# A minibinder for a halobacterial output domain

The target is a halobacterial output domain-containing protein from Haladaptatus, or possibly one domain of it: MKDHSYPPDVNIEPVFKQHYSQPPSMAVVSAMADALHQPATKIESLSNWTDPVALDSLFENTPEAISGPTVTFEYIGCRVTVSPDSLQIEPLTGDDHD

The starting design is an 88-residue minibinder: LQVIEIRPRTENGRPVIEERVYEDVPRERLLELLRERADVRLILRVPNVEVELRSGGGEEDPEYVEARLESALAFLEAAREAERRRRQ

Computed backbone of the complex, before any changes:
Amino acid sequence: MKDHSYPPDVNIEPVFKQHYSQPPSMAVVSAMADALHQPATKIESLSNWTDPVALDSLFENTPEAISGPTVTFEYIGCRVTVSPDSLQIEPLTGDDHD
Amino acid sequence: LQVIEIRPRTENGRPVIEERVYEDVPRERLLELLRERADVRLILRVPNVEVELRSGGGEEDPEYVEARLESALAFLEAAREAERRRRQ
């Protein structure tokens, strides 16, 4: 099979998932730092992409969030999806391989 | 702002999913949809950002529903503003 990823397709990373119990805004920043292998002090502020207070408020009143909100937004070239007790980060695929 | 309403309904005894797309939906209409007992999903979308909210039966406190909608709208507006600033 010559069509699967023999060349270094280094811009495709696995989905980064984690459960969180901290406020979503803090969890997103921490998870993004981990996913990019950079210290949190070196990554761009979440406030340049969205409002962290608004993000936290969205989930604040869902302690038993069986059908709670789900948010998807872009942060530092990644797609971030936040659910009531978990989040995931996946790189936006910029594969210009064709 | 685009809003996508997704709801179950029954057609000839079969479950189906009905989808409607709105532009410019009043806030009061969104609150009505989120208060329904039917399993309504609202996807609130601007470029590159979306929030999905559900009506559902489990978390039906009206104050809670309203606060969640307001936070979603604020989140979407903040994302739009941030994109504008990054472009200019």

The site combines a strand edge with a hydrophobic patch. Binder strand 4 pairs with the backbone of target Thr70 and Thr72, while binder helix 2 lies across target Trp49, Leu55, Leu58, Val71 and Phe73.

Every structure here is computed, and every binding outcome is inferred from those structures rather than measured. Each mutant is made from the template, the best design so far, initially the starting design. Replacements are always in the binder.

## 1. Ala74→Ser, Phe75→Ile, Arg86→Asn

In helix 2, Ala74 grazes target Ala54, and Phe75 covers target Thr50, Leu55, Val71 and Phe73. Arg86 rests on target Trp49 and hydrogen-bonds to the target's Asn48 backbone. Carrying these replacements, the binder forms a predicted interaction that about matches that of the template, which stays.

Ser74 bonds to target Asp51, Ile75 remains on the patch, and binder Arg85 takes over the backbone bond, perhaps offsetting the loss of Arg86.

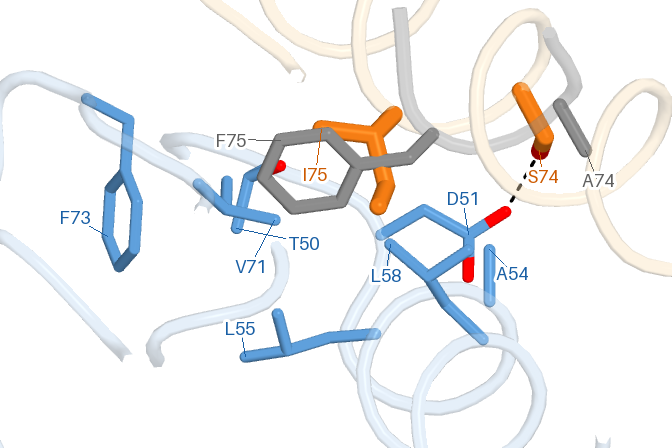
Phe75→Ile and Ala74→Ser, with old side chains gray, new ones orange, and target residues, including Asp51, Leu55 and Val71, blue. Only one of the repeated predictions is pictured each time, with dashes for its possible hydrogen bonds; only those that persist from model to model count as bonds in the text.

## 2. Glu52→Lys, Ala78→Asn, Ala79→Arg

Strand residue Glu52 pairs with target Thr70. In helix 2, Ala78 meets target Asp51 and Ala79 skims target Trp49 and Thr50. Against the template, this mutant likely loses on predicted binding.

The pairing persists, Asn78 hydrogen-bonds to target Asp51, and Arg79 forms a salt bridge with target Glu74. These polar contacts may not repay the cost of shedding water.

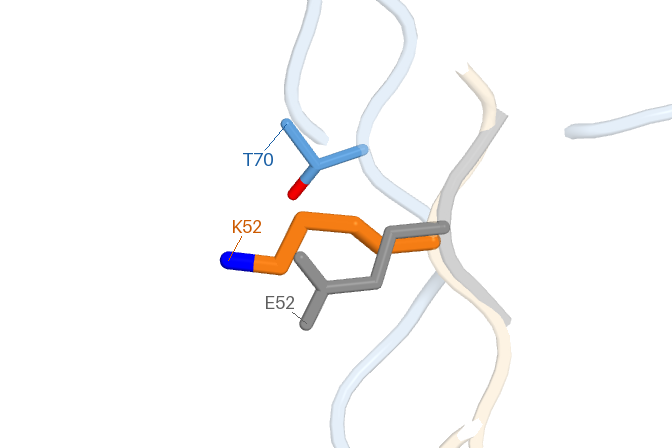
Glu52→Lys beside target Thr70.

## 3. Glu52→Gln, Phe75→Pro, Ala79→Leu

Binder Glu52 pairs with the target strand, Phe75 covers the patch, and Ala79 lies at its margin. Consider these replacements, which tend to leave predicted binding alone.

The pose changes: Gln52 bonds to target Ser67, Pro75 meets target Ala54 and Leu58, and Leu79 reaches target Leu55 and Val71. Leucine may stand in for the lost ring. The template is kept.

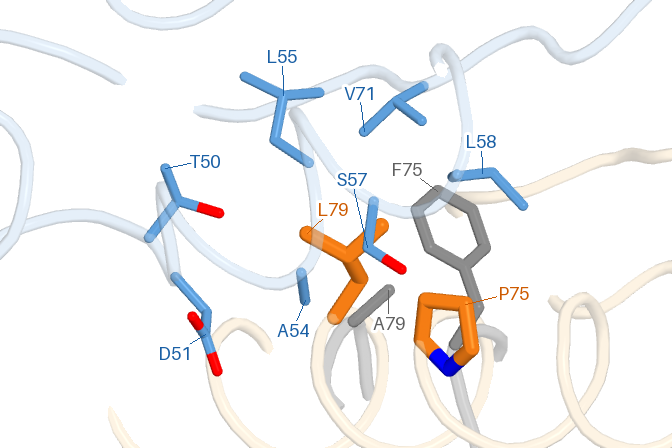
Phe75→Pro and Ala79→Leu near target Ala54, Leu55, Leu58 and Val71, with the old binder laid onto the new pose.

## 4. Ser71→His, Ala78→Met, Ala82→Thr

Along helix 2, Ser71 touches target Ser57 and Leu58, Ala78 target Asp51, and Ala82 target Trp49. With these larger side chains, the modelled interaction roughly equals that of the template, which is retained.

His71 hydrogen-bonds to target Ser57 and Asn61, but binder Phe75 loses some packing and binder Arg86 its backbone bond. Gains and losses plausibly cancel.

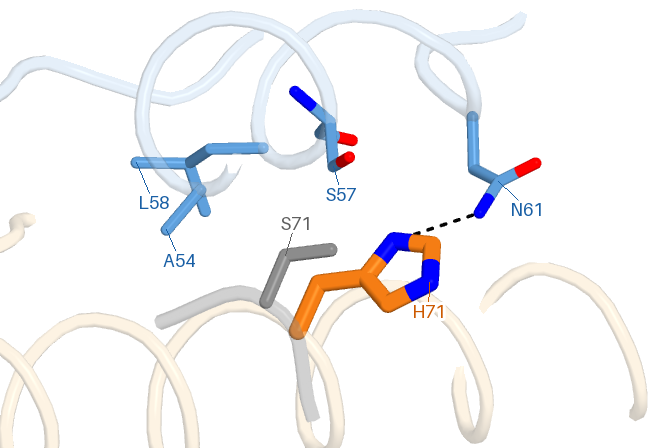
Ser71→His among target Ala54, Ser57, Leu58 and Asn61.

## 5. Val49→Glu, Glu52→Ser, Arg86→Tyr

In strand 4, Val49 lies against target Phe73 and Glu52 pairs with target Thr70; helical Arg86 holds target Asn48 and Trp49. Against the template, the mutant is predicted to lose on binding.

Ser52 preserves the pairing, but Glu49 sets a charge against the aromatic ring and Tyr86 finds no lasting partner. Either could explain the decline.

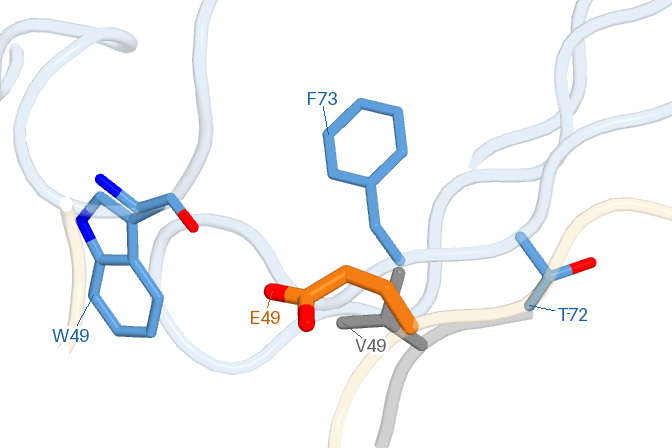
Val49→Glu near target Trp49, Thr72 and Phe73.

## 6. Tyr64→Ser, Arg68→Phe, Arg86→Trp

Early in helix 2, Tyr64 and Arg68 touch the target loop at Asn61 and Thr62; at the far end, Arg86 meets target Asn48 and Trp49. Consider this combination, which tends to worsen computed binding.

Phe68 spreads over target Leu58 and the loop, yet Ser64 and Trp86 make only glancing contact. The new hydrophobic packing apparently cannot cover losses at both ends of the helix.

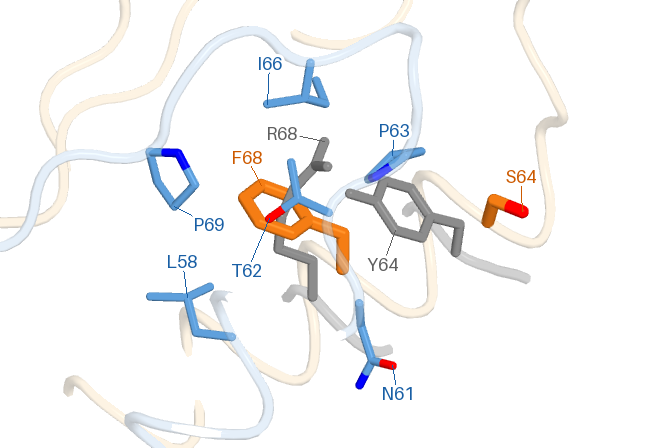
Arg68→Phe and Tyr64→Ser near target Leu58, Thr62, Pro63, Ile66 and Pro69.

## 7. Glu50→Leu, Arg86→Met

Strand residue Glu50 pairs with target Thr72, and binder Arg86 bonds to target Asn48. Carrying both replacements, the binder forms an interaction predicted to be weaker than the template's.

Leu50 keeps the pairing and adds packing. Met86 still lies on target Trp49 but cannot donate arginine's hydrogen bond, a possible cause of the loss.

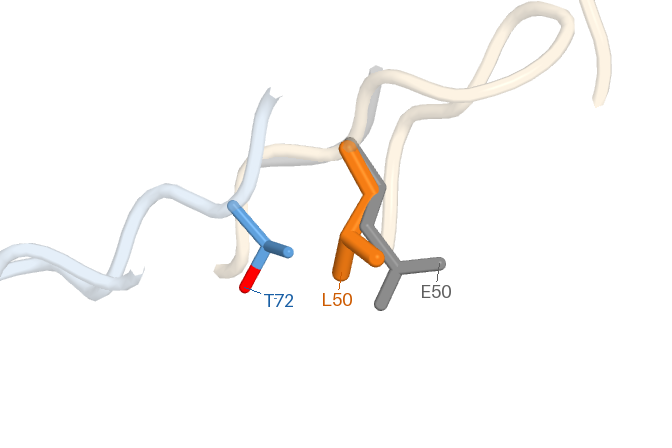
Glu50→Leu beside target Thr72.

## 8. Asn48→Glu, Leu53→Thr, Ala74→Asn

All three binder residues make light contact: loop Asn48 with target Thr72 to Glu74, strand Leu53 with target Leu58 and Pro69, and helical Ala74 with target Ala54. Against the template, the mutant likely loses on modelled binding.

Thr53 and Asn74 lose touch with the target. Glu48 remains near target Glu74, so charge repulsion may contribute.

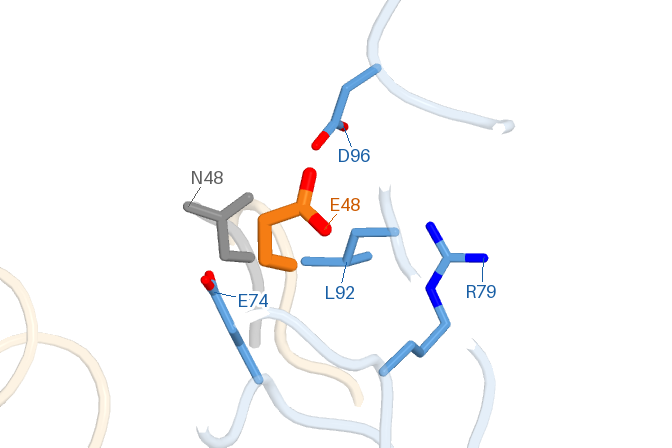
Asn48→Glu with target Glu74, Arg79, Leu92 and Asp96.

## 9. Tyr64→Phe, Ala72→Val

In helix 2, Tyr64 rests on target Asn61 and Ala72 just reaches target Leu58. Consider this pair, which tends to leave predicted binding unchanged, so the template stands.

Phe64 shifts to target Pro63. Binder Val72 and Phe75 engage target Leu58 as binder Val51 releases it, suggesting an exchange of packing without net gain.

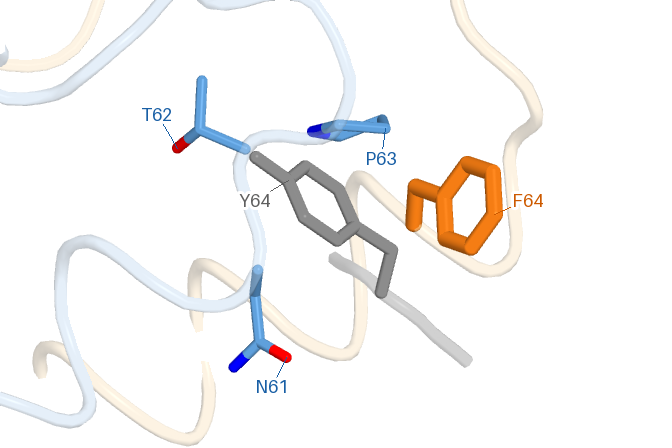
Tyr64→Phe beside target Asn61, Thr62 and Pro63.

## 10. Val51→Asn, Leu53→Gln

On strand 4, Val51 nestles against target Leu58 and Val71, while Leu53 brushes target Leu58 and Pro69. Carrying both amides, the binder forms a predicted interaction far weaker than the template's.

No reliable pose emerges. Polar groups on this hydrophobic face probably disrupt the interface or the binder's own core.

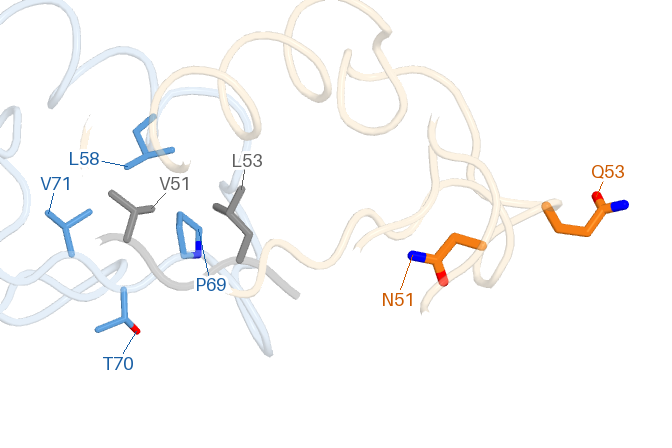
Val51→Asn and Leu53→Gln laid onto the template's pose, near target Leu58, Pro69 and Val71.

## 11. Gly58→Pro, Ser71→Ala

Loop residue Gly58 has no stable target partner; helical Ser71 touches target Ser57 and Leu58. Against the template, the mutant likely ties on predicted binding and is not adopted.

Ala71 keeps the same contacts, which suggests that the hydroxyl is dispensable.

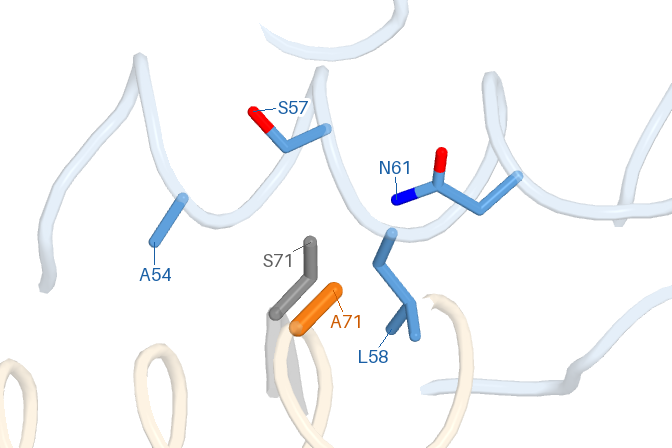
Ser71→Ala near target Ala54, Ser57, Leu58 and Asn61.

## 12. Ala72→Lys, Ala82→Pro

Within helix 2, Ala72 grazes target Leu58 and Ala82 sits against target Trp49. Consider these replacements, which are expected to worsen binding greatly.

The complex cannot be modelled with confidence. Proline may break the helix, and lysine may bring a charge into hydrophobic surroundings, but their effects cannot be separated.

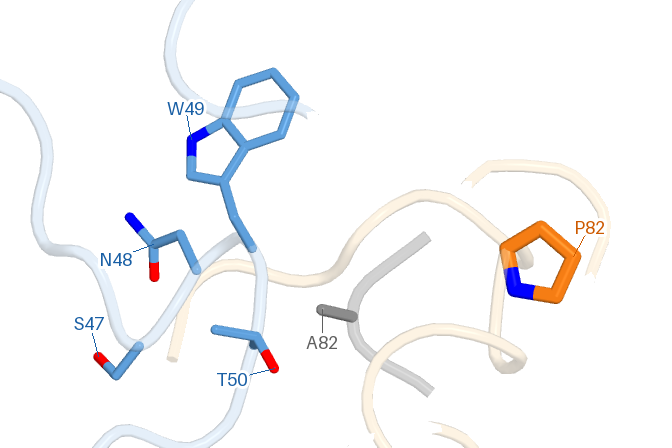
Ala82→Pro laid onto the template's pose, near target Asn48, Trp49 and Thr50.

## 13. Glu59→Tyr, Ala72→Leu

Binder Glu59 lies in a loop without lasting target contact, and Ala72 skims target Leu58. With both replaced, the computed interaction is weaker than the template's.

Tyr59 stays unengaged. Leu72 meets target Leu58 while binder Val51 loses it. The same exchange is tolerated in mutant 9, so it cannot alone explain the result.

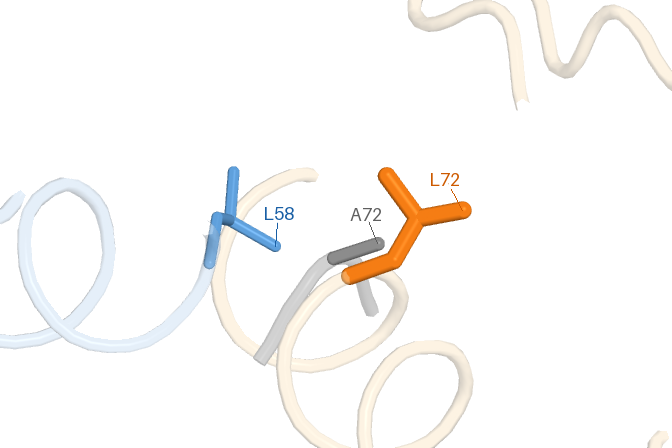
Ala72→Leu beside target Leu58.

## 14. Val21→Ile, Tyr64→Phe, Arg68→Ile

Val21, in strand 2, is outside the interface; binder Tyr64 and Arg68 touch target Asn61 and Thr62. Against the template, this mutant likely ties on computed binding and is set aside.

Phe64 extends along target Asn61 to Pro63 while Ile68 makes only slight contact, perhaps an even trade.

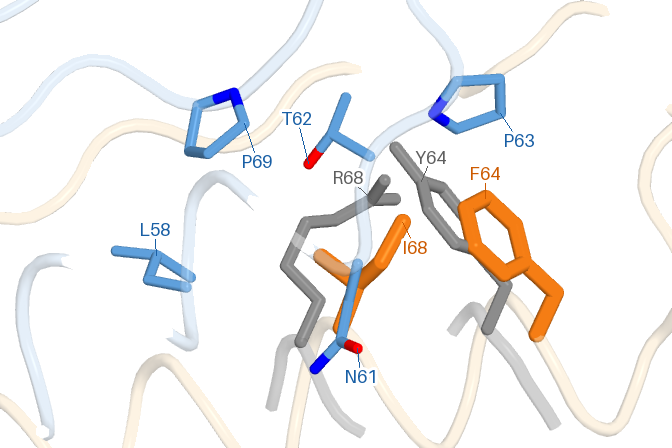
Tyr64→Phe and Arg68→Ile near target Leu58, Asn61, Thr62 and Pro63.

## 15. Tyr64→Leu, Ser71→His, Phe75→His

On helix 2, Tyr64 meets target Asn61, Ser71 meets target Ser57 and Leu58, and Phe75 covers the patch. Carrying these replacements, the binder forms a weaker predicted interaction than the template does.

Leu64 only grazes target Pro63, and His71 keeps serine's partners. His75 hydrogen-bonds to target Thr50, but its polar ring probably suits target Leu55 and Val71 poorly.

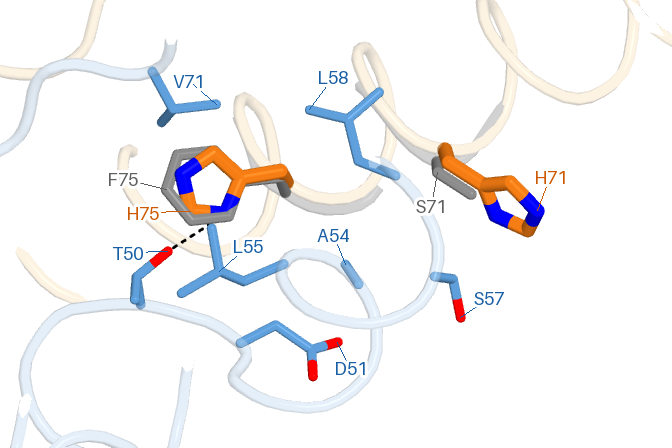
Phe75→His and Ser71→His among target Thr50, Leu55, Ser57, Leu58 and Val71.

## 16. Val49→Ala, Glu52→Lys

In strand 4, Val49 touches target Phe73 and Glu52 pairs with target Thr70. Against the template, this mutant likely wins on predicted binding, and it becomes the new template.

Both contacts survive, and Lys52 also leans on target Thr70. Binder Asn48 gains a backbone pairing with target Glu74, and binder Arg68 bonds to the target's Asn61 backbone. The smaller alanine may let the strands pair further, though neither replacement is tested alone.

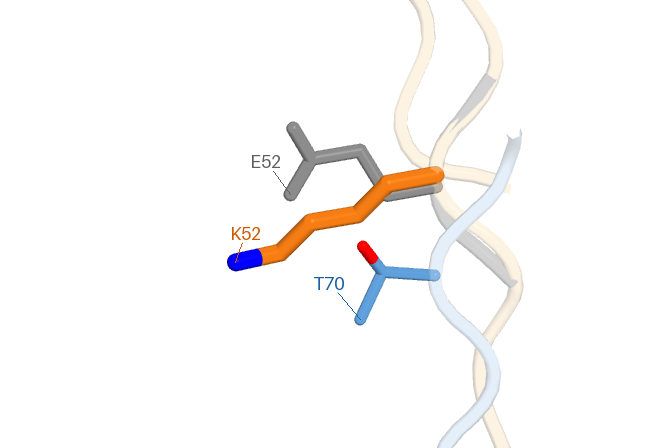
Glu52→Lys beside target Thr70.

## 17. Glu60→Trp, Ala72→Ile

In the new template, binder loop residue Glu60 rests on target Pro63, and Ala72 brushes target Leu58. Consider these bulkier residues, which tend to worsen modelled binding.

Trp60 finds no stable contact. Ile72 engages target Leu58 as binder Val51 leaves it, and the pairing with target Glu74 disappears. Extra bulk may disturb the seating of the strand.

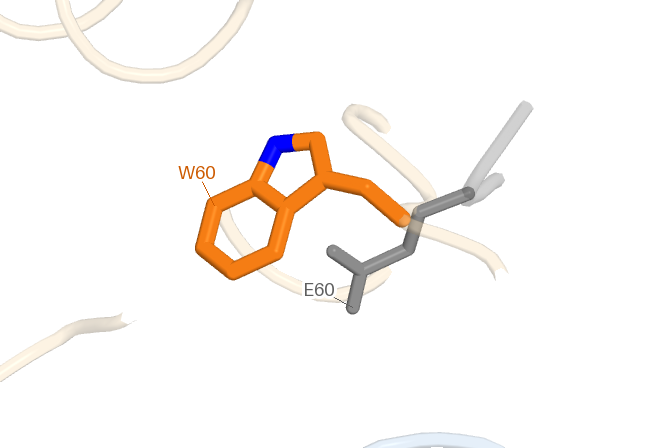
Glu60→Trp, with the old binder laid onto the new pose and no target residue close enough to draw.

## 18. Leu1→Pro, Lys52→Glu, Ser71→Ala

Terminal Leu1 has no lasting target contact, Lys52 pairs with and leans on target Thr70, and Ser71 meets target Ser57 and Leu58. Carrying these replacements, the binder forms an interaction predicted to be stronger than the template's, and takes its place.

Glu52 keeps the pairing, Ala71 keeps serine's partners, and target Pro63 passes from binder Glu60 to binder Tyr64. Alanine suits helices and nonpolar neighbours, but mutant 11 ties with that same replacement, so the cause remains uncertain.

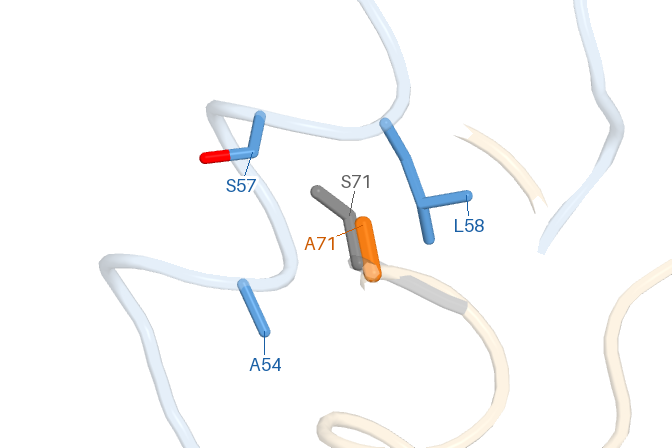
Ser71→Ala near target Ala54, Ser57 and Leu58.

## 19. Gly56→Ser, Arg68→Lys, Ala82→Ser

Binder loop residue Gly56 is unengaged, Arg68 now only skims target Leu58 and Pro63, and Ala82 touches target Trp49. Against the template, the mutant likely ties on predicted binding and is not carried forward.

Lys68 hydrogen-bonds to the target backbone at Ser57 and Glu60, and Ser82 does so at target Asn48, while binder Tyr64 leaves target Asn61. The new bonds may merely replace bonds to water.

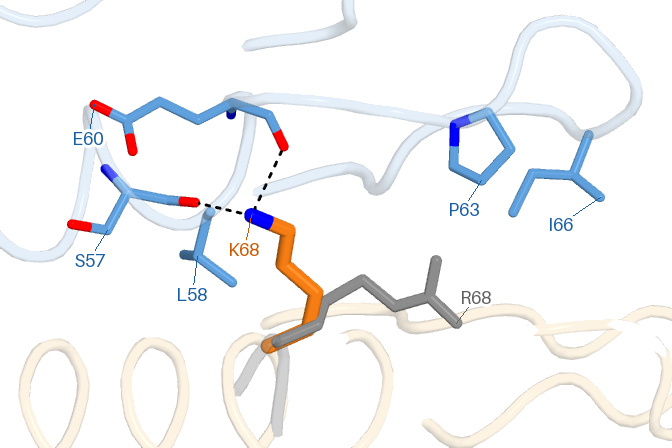
Arg68→Lys near target Ser57, Leu58, Glu60 and Pro63.

## What the target asks of a binder

The best design is mutant 18, predicted to bind far better than the start: PQVIEIRPRTENGRPVIEERVYEDVPRERLLELLRERADVRLILRVPNAEVELRSGGGEEDPEYVEARLEAALAFLEAAREAERRRRQ

Its net replacements are Leu1→Pro, Val49→Ala and Ser71→Ala.

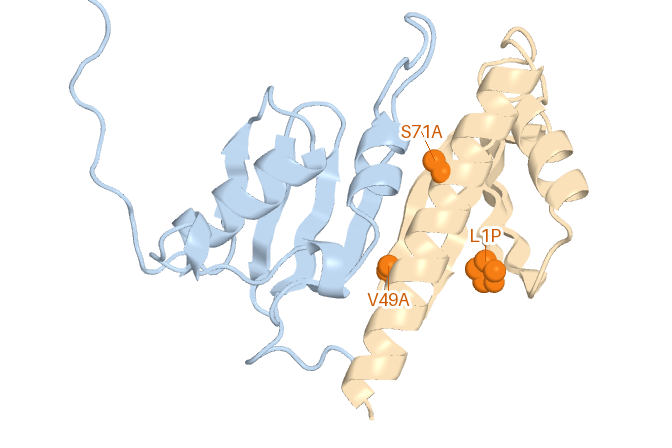
The final complex, with the target pale blue, the binder pale orange, and side chains that differ from the start as orange spheres.

The predictions favor extended backbone pairing, joining binder positions 48, 50 and 52 to target Glu74, Thr72 and Thr70. Both improved designs have a small alanine at 49 against target Phe73, while 52 accepts either glutamate or lysine.

They also favor a nonpolar centre: binder Val51 on target Leu58 and Val71, with binder Leu53 alongside, and a hydrophobic residue such as Phe75 over the patch. The best design has alanine at helix positions 71, 72, 78 and 82, though not all strictly require it. Binder Arg86, on target Trp49 and Asn48, seems worth keeping, since the only mutant that holds level without it has binder Arg85 supplying the bond. Binder positions 64 and 68 allow some variation, although both mutants lacking an aromatic ring at 64 fare worse.

Because replacements come in groups, the cautions are inferences. The predictions disfavor polar residues at binder positions 51 and 53, histidine at 75, large side chains at 72, proline at 82, and acids at 48 or 49. Extra side-chain hydrogen bonds and salt bridges bring no dependable gain in predicted binding.